Interviewer: The target is an anti-sigma factor antagonist from the Terrabacteria group: MTAATTRRERDADRPGSATAATGDRTMEIVIEPQNDGTAVVSLDGRLDFVTAGAVRQRIVETIKDGHEKLVVDLVSVPFIDSSGLGALIGGLKAARSAGGDLRIARVPEQTKVVLALTTLDRVFTAYPSVDDAMTGYAS

The starting minibinder is: SRREVIRIIKRVAKKHGFPVKKLGANTLVVVADYLIYEGITTPEELEREIVERLRDVFSRYPDLPPFPDDPGVDLN

The two are predicted to dock like this:
Amino acid sequence: MTAATTRRERDADRPGSATAATGDRTMEIVIEPQNDGTAVVSLDGRLDFVTAGAVRQRIVETIKDGHEKLVVDLVSVPFIDSSGLGALIGGLKAARSAGGDLRIARVPEQTKVVLALTTLDRVFTAYPSVDDAMTGYAS
Amino acid sequence: SRREVIRIIKRVAKKHGFPVKKLGANTLVVVADYLIYEGITTPEELEREIVERLRDVFSRYPDLPPFPDDPGVDLN
């Protein structure tokens, strides 16, 4: 029996699908999971065609890890395009399918107008602070 | 195209008097692109939708500040 297969290729130092970390420096994603099924997703950078896939994937992974009640903090997202909107919609659908929700917090004025013009402000609940969004989950 | 979308937006803004310079060109293009992605296929339909949505937004946000991070495409 040749277990000559010491598969040490565990280049899973960087698990996850993507080498999104290699990606462009256009988006930083920080996930802060909590013990009660909630997580705060902090985004820093443009949420656009280049970054939307990585954002959606991180959201889906966070939900799969048991954190289906999400708050996405948008204070450092100065621009969003149609791909970025799609990532948020996809994240919302995934969260709701898992029995949770996706709320947005600290939405910059440009993004508020984009949501209103697309009527997505009727789809997402927006909060003035992360704490406000988290409190609503505690109820 | 982007150029066609910008022309529609400029025409809508001029015809209906919306202060579109407050919104920035990139924001308006994003909205138009989203509407096309959602299935709006004709220029006339797109124009009608943009008018309706701009009217709604400016009625809800009468004191909308300019967008500092949307230097955008020149709308002139």

Designer: All structures and binding outcomes here are predictions, with no experiments behind them.

Interviewer: The binder's R53 rests against target L117 and hydrogen-bonds to its backbone. What does R53F do to the strength of the complex?

Designer: It greatly weakens predicted binding, leaving no reliable pose. Phenylalanine's side chain cannot donate that hydrogen bond, which probably contributes. The starting design remains the parent.

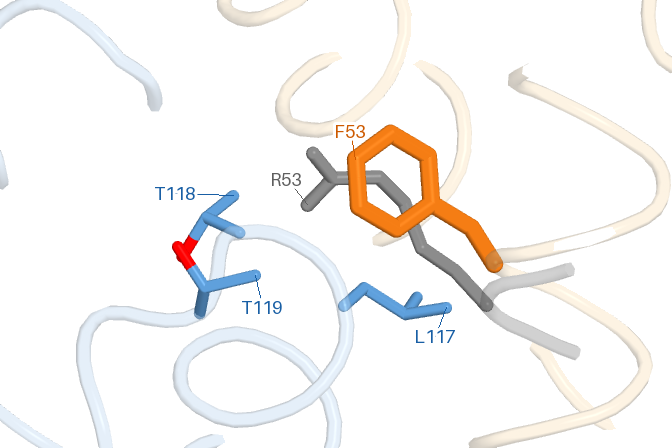
R53F near target L117, T118 and T119, with the old side chain gray, the new one orange and target residues blue. Here and below, any dashes link polar atoms that lie close in one sampled model; the discussion ignores those that don't recur across predictions.

Interviewer: Binder V30 touches target F79 and D81, while R60 forms a salt bridge with target D121. Is the V30N, R60Y variant a weaker or stronger partner?

Designer: Weaker, by prediction. N30 hydrogen-bonds to the target backbone at I80 and S82, but Y60 finds no lasting contact. Placing a polar amide against the target's hydrophobic L85 and V114 may cost more than those bonds repay.

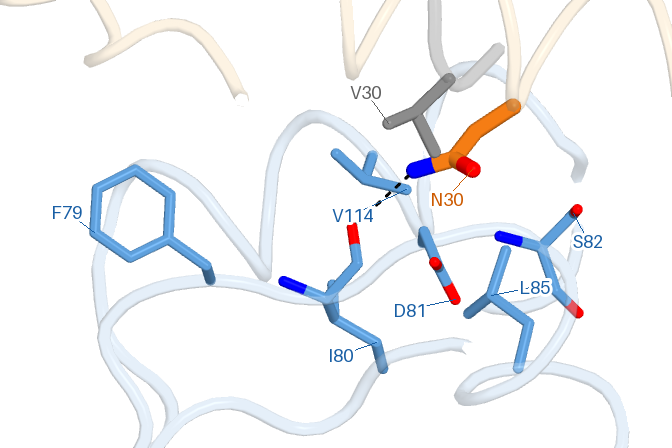
V30N among target F79, I80, D81, S82, L85 and V114.

Interviewer: Binder L54 grazes target L117, and L64, in a loop, leans on target V113. Does L54P with L64Y improve affinity?

Designer: No, predicted affinity drops sharply, and the binder's placement becomes uncertain. Proline may disrupt helix 3, and tyrosine may fit poorly.

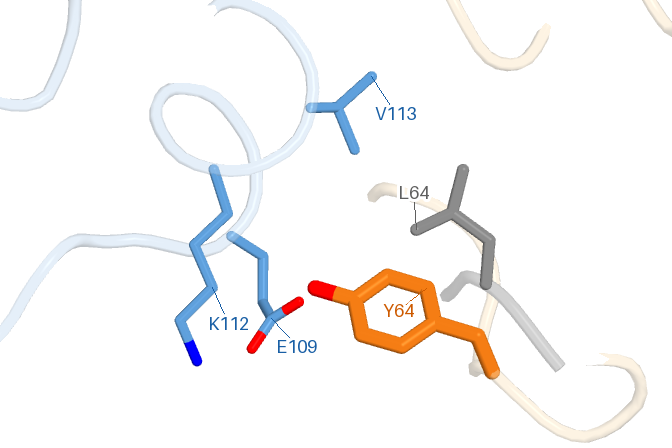
L64Y overlaid on the parent's pose, near target E109, K112 and V113.

Interviewer: What does L54P alone do, given that leucine's marginal contact?

Designer: It weakens the modelled complex, again without a dependable pose, suggesting that the helix's shape matters. The loss is smaller, so L64Y probably added damage before.

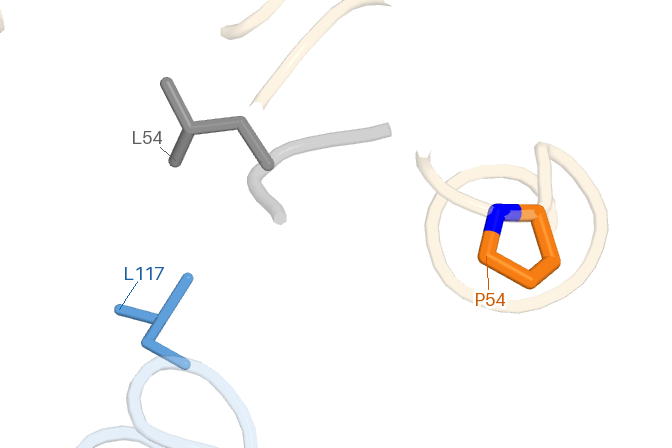
L54P overlaid on the parent's pose, beside target L117.

Interviewer: V57, in binder helix 3, touches target A116 and L117. Is V57E a weaker or stronger partner?

Designer: Neither, as predicted here, so the parent stays. E57 retains only target L117, perhaps through its side-chain carbons while the charge faces water.

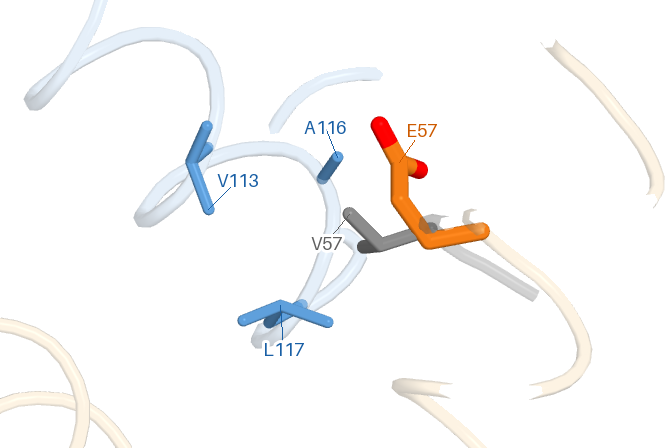
V57E near target V113, A116 and L117.

Interviewer: Tell me whether R60L, replacing the salt-bridge partner of target D121, improves affinity.

Designer: No, computed affinity is steady, although L60 makes no persistent contact. The bridge seems dispensable, so its loss alone hardly explains the V30N, R60Y result.

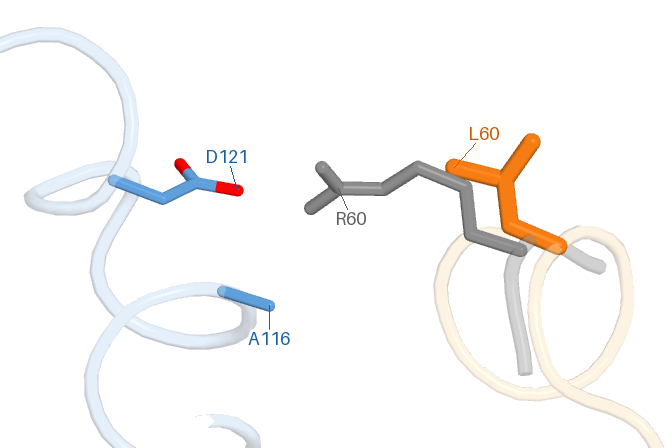
R60L near target A116 and D121.

Interviewer: Back at the valine against target A116 and L117, what does V57A do?

Designer: Nothing notable to predicted binding. A57 still reaches target L117, binder L54 now packs there too, and binder D56 pairs with target R122. These contacts may offset the smaller side chain.

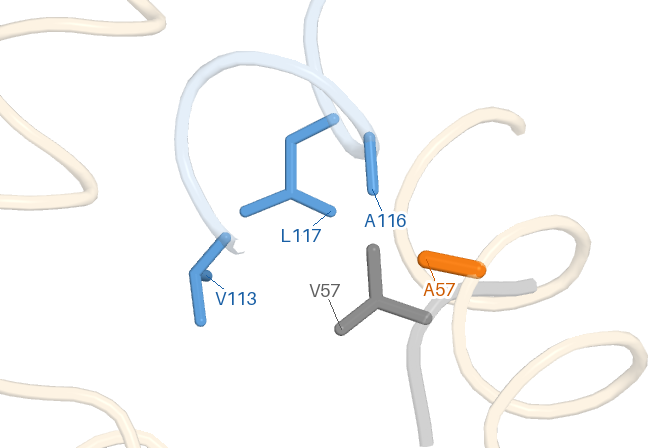
V57A beside target V113, A116 and L117.

Interviewer: T27, in binder helix 2, hydrogen-bonds to target Q110, and R53 to the target's L117 backbone. Do T27N and R53Y make a weaker or stronger partner?

Designer: Much weaker, the prediction says, with no trustworthy pose. That echoes the earlier aromatic at binder position 53, though T27N may share the blame.

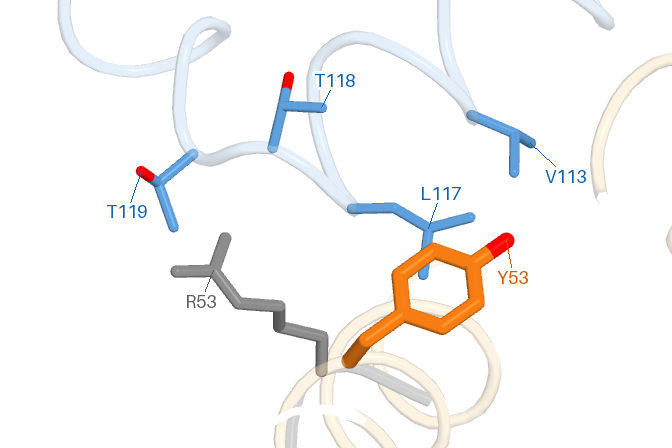
R53Y overlaid on the parent's pose, near target V113, L117, T118 and T119.

Interviewer: Does R53D, at that same backbone contact, improve affinity?

Designer: No, predicted affinity drops, though less than with phenylalanine. D53 touches target L117 without the hydrogen bond. Losing the bond probably hurts, and a rigid ring may hurt further.

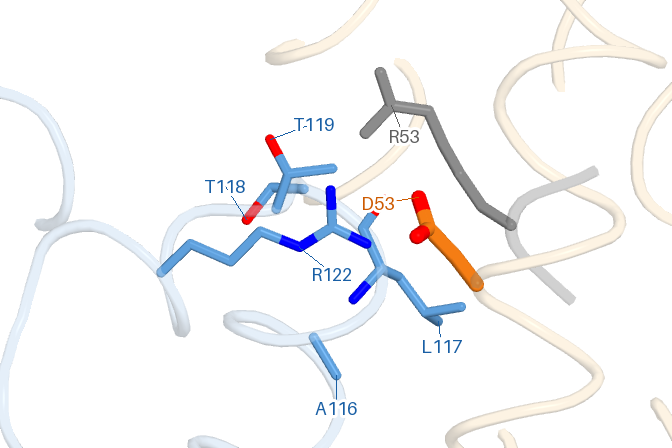
R53D among target A116, L117, T118, T119 and R122.

Interviewer: In binder helix 2, V30 meets target F79 and D81, and Y34 sits against target L85, I89, T118 and L120. What do V30H and Y34L do?

Designer: They greatly weaken the computed complex, and no convincing pose emerges. Histidine may crowd its site, or leucine may underfill the ring's; this step cannot separate them.

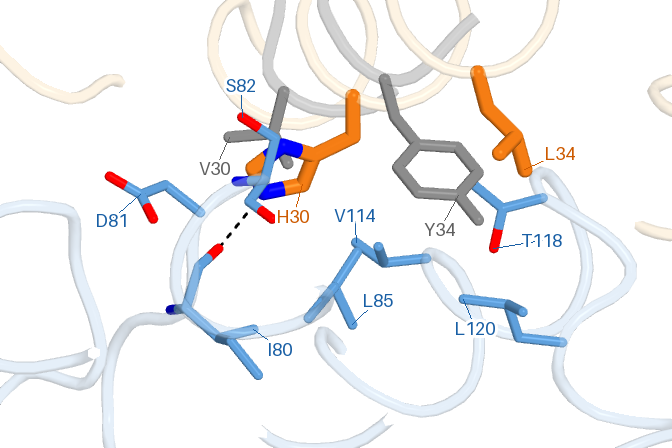
V30H and Y34L near target I80, D81, L85, T118 and L120.

Interviewer: Binder R53 and V57 both hold target L117. Is the R53A, V57P variant weaker or stronger?

Designer: Far weaker in prediction, with its placement unresolved. Alanine cannot make arginine's hydrogen bond, and proline probably distorts helix 3. The parent is still the starting design.

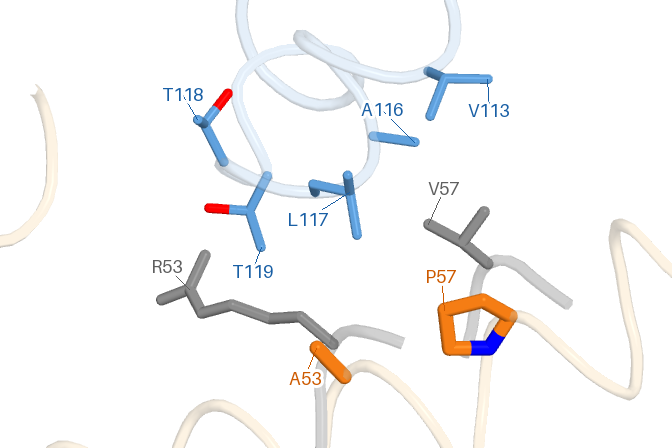
R53A and V57P overlaid on the parent's pose, near target A116, L117 and T118.

Interviewer: Binder T27 bonds to target Q110, and Y34 covers the patch around target L85. Does T27A with Y34F improve affinity?

Designer: Yes, predicted affinity improves greatly, and this becomes the parent. A27 only brushes target V114 and L117, while F34 keeps tyrosine's contacts and adds target S82. Binder L23, N26 and V30 gain contacts with target L117, the I80 backbone and V114, respectively. Shedding hydroxyls may let helix 2 settle onto this largely hydrophobic surface, but neither substitution can be credited alone.

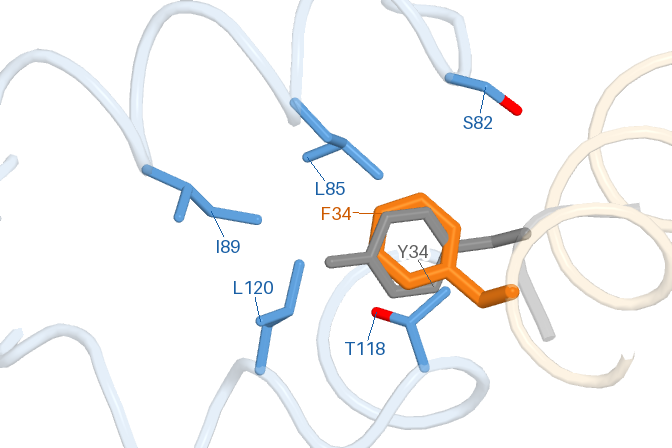
Y34F among target S82, L85, I89, T118 and L120.

Interviewer: Binder L54 still only skims target L117. What does L54M do?

Designer: Nothing notable to the modelled strength, so it is not kept. Methionine makes equally little contact and, unlike proline, presumably preserves the helix.

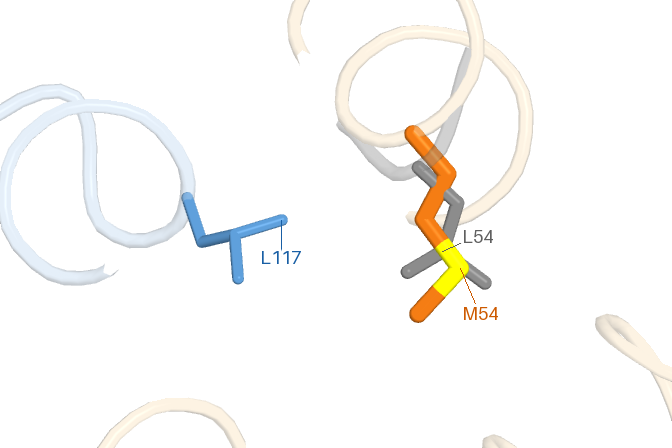
L54M beside target L117.

Interviewer: V31, in binder helix 2, rests on target L117. Is V31M a weaker or stronger partner?

Designer: Stronger, by prediction, and it is carried forward. M31 touches the same leucine, while binder D56 ends up near the like-charged target D121, so the contacts don't explain the gain. Flexible methionine may simply fit more snugly.

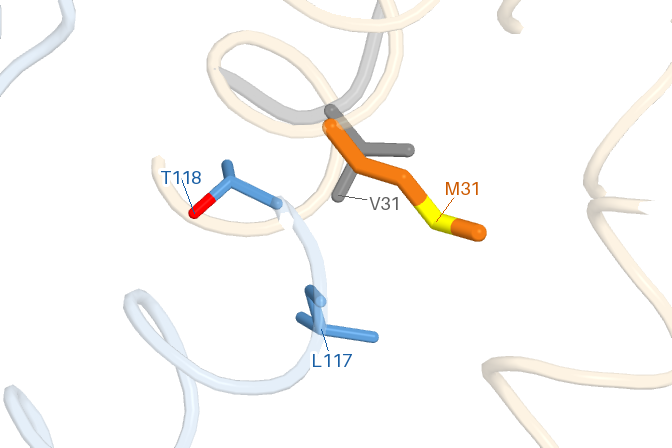
V31M near target L117 and T118.

Interviewer: Binder A27 brushes target V114 and L117, and V57 touches target A116 and L117. Tell me whether A27H with V57A improves affinity.

Designer: No, expected affinity falls steeply. The pose shifts: H27 meets target D81, S82 and L85, A57 keeps target L117, and binder L23 and N26 lose their contacts. V57A was neutral on the earlier parent, so histidine's bulk is the likelier cause.

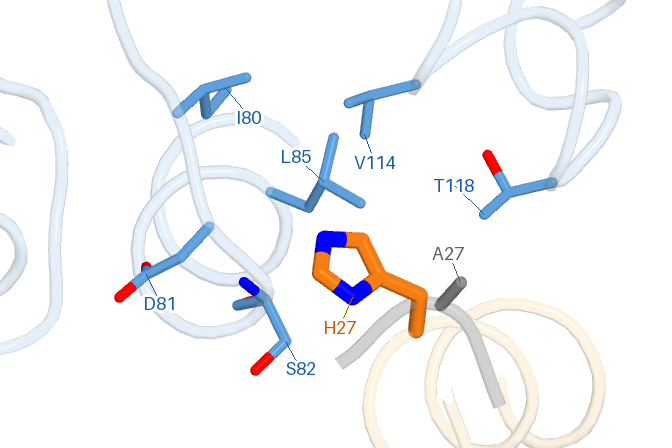
A27H near target D81, S82, L85 and V114, with the old binder overlaid on the new pose.

Interviewer: In the binder's loop, F67 touches target Q110 and V113, and P68 grazes target P78, F79 and Q110. What do F67H and P68Y do?

Designer: Nothing notable, as computed. Y68 packs against the residues proline grazed and hydrogen-bonds to target T111, but H67 makes little contact and binder D70 loses target R46 and F79. Gains and losses may cancel.

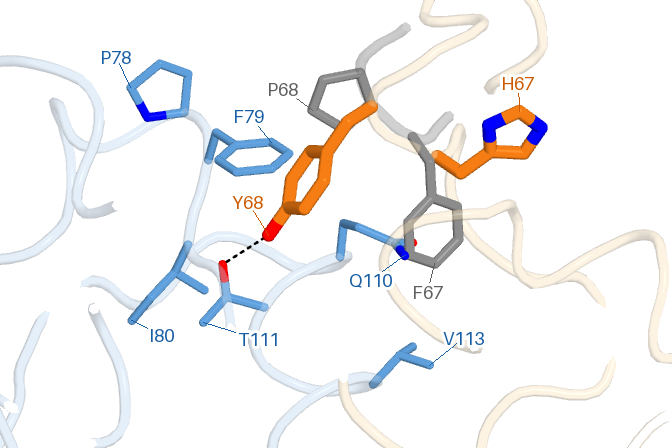
P68Y and F67H near target P78, F79, Q110, T111 and V113.

Interviewer: Is P68Y alone, replacing that lightly engaged proline, weaker or stronger?

Designer: Apparently neither, in prediction, so the parent stands. Y68 touches target F79 and hydrogen-bonds to target R46 and, through backbone, Q110. These contacts may merely repay the loss of proline's rigidity.

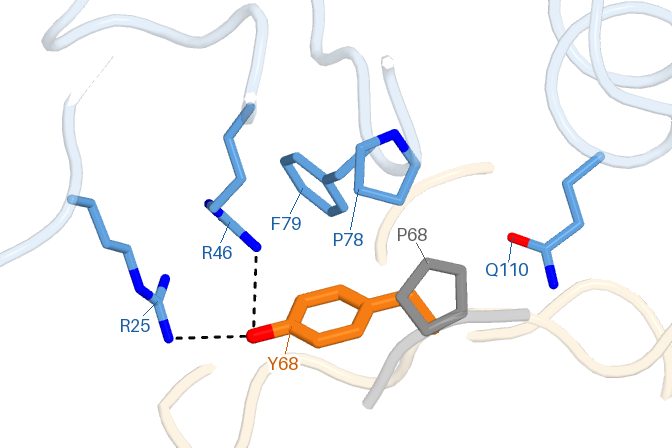
P68Y near target R46, P78, F79 and Q110.

Interviewer: Which design is best overall?

Designer: The one carrying T27A, V31M and Y34F, with a confidently modelled interface and far better predicted binding than the start: SRREVIRIIKRVAKKHGFPVKKLGANALVVMADFLIYEGITTPEELEREIVERLRDVFSRYPDLPPFPDDPGVDLN

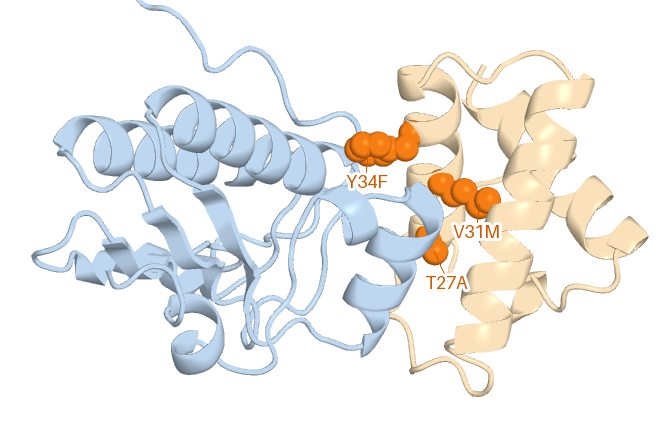
The final complex, with the target pale blue, the binder pale orange and the side chains from T27A, V31M and Y34F as orange spheres.

Interviewer: What does this target want from a binder?

Designer: The predictions favor two helices gathered around target L117. Helix 2 does best with methionine at 31 against that leucine, and a small alanine at 27 together with phenylalanine at 34, whose ring covers target L85, I89, T118 and L120. Binder V30 adds compact packing, and N26 bonds to the target's I80 backbone. Helix 3 favors arginine at 53, bonding to the target's L117 backbone.

Binder positions 57, 60 and 68 tolerate some change without predicted gain. The predictions argue against replacing R53 or putting proline in helix 3 and, less certainly because the substitutions came in pairs, against bulk at 27, larger polar residues at 30, leucine at 34 and tyrosine at 64.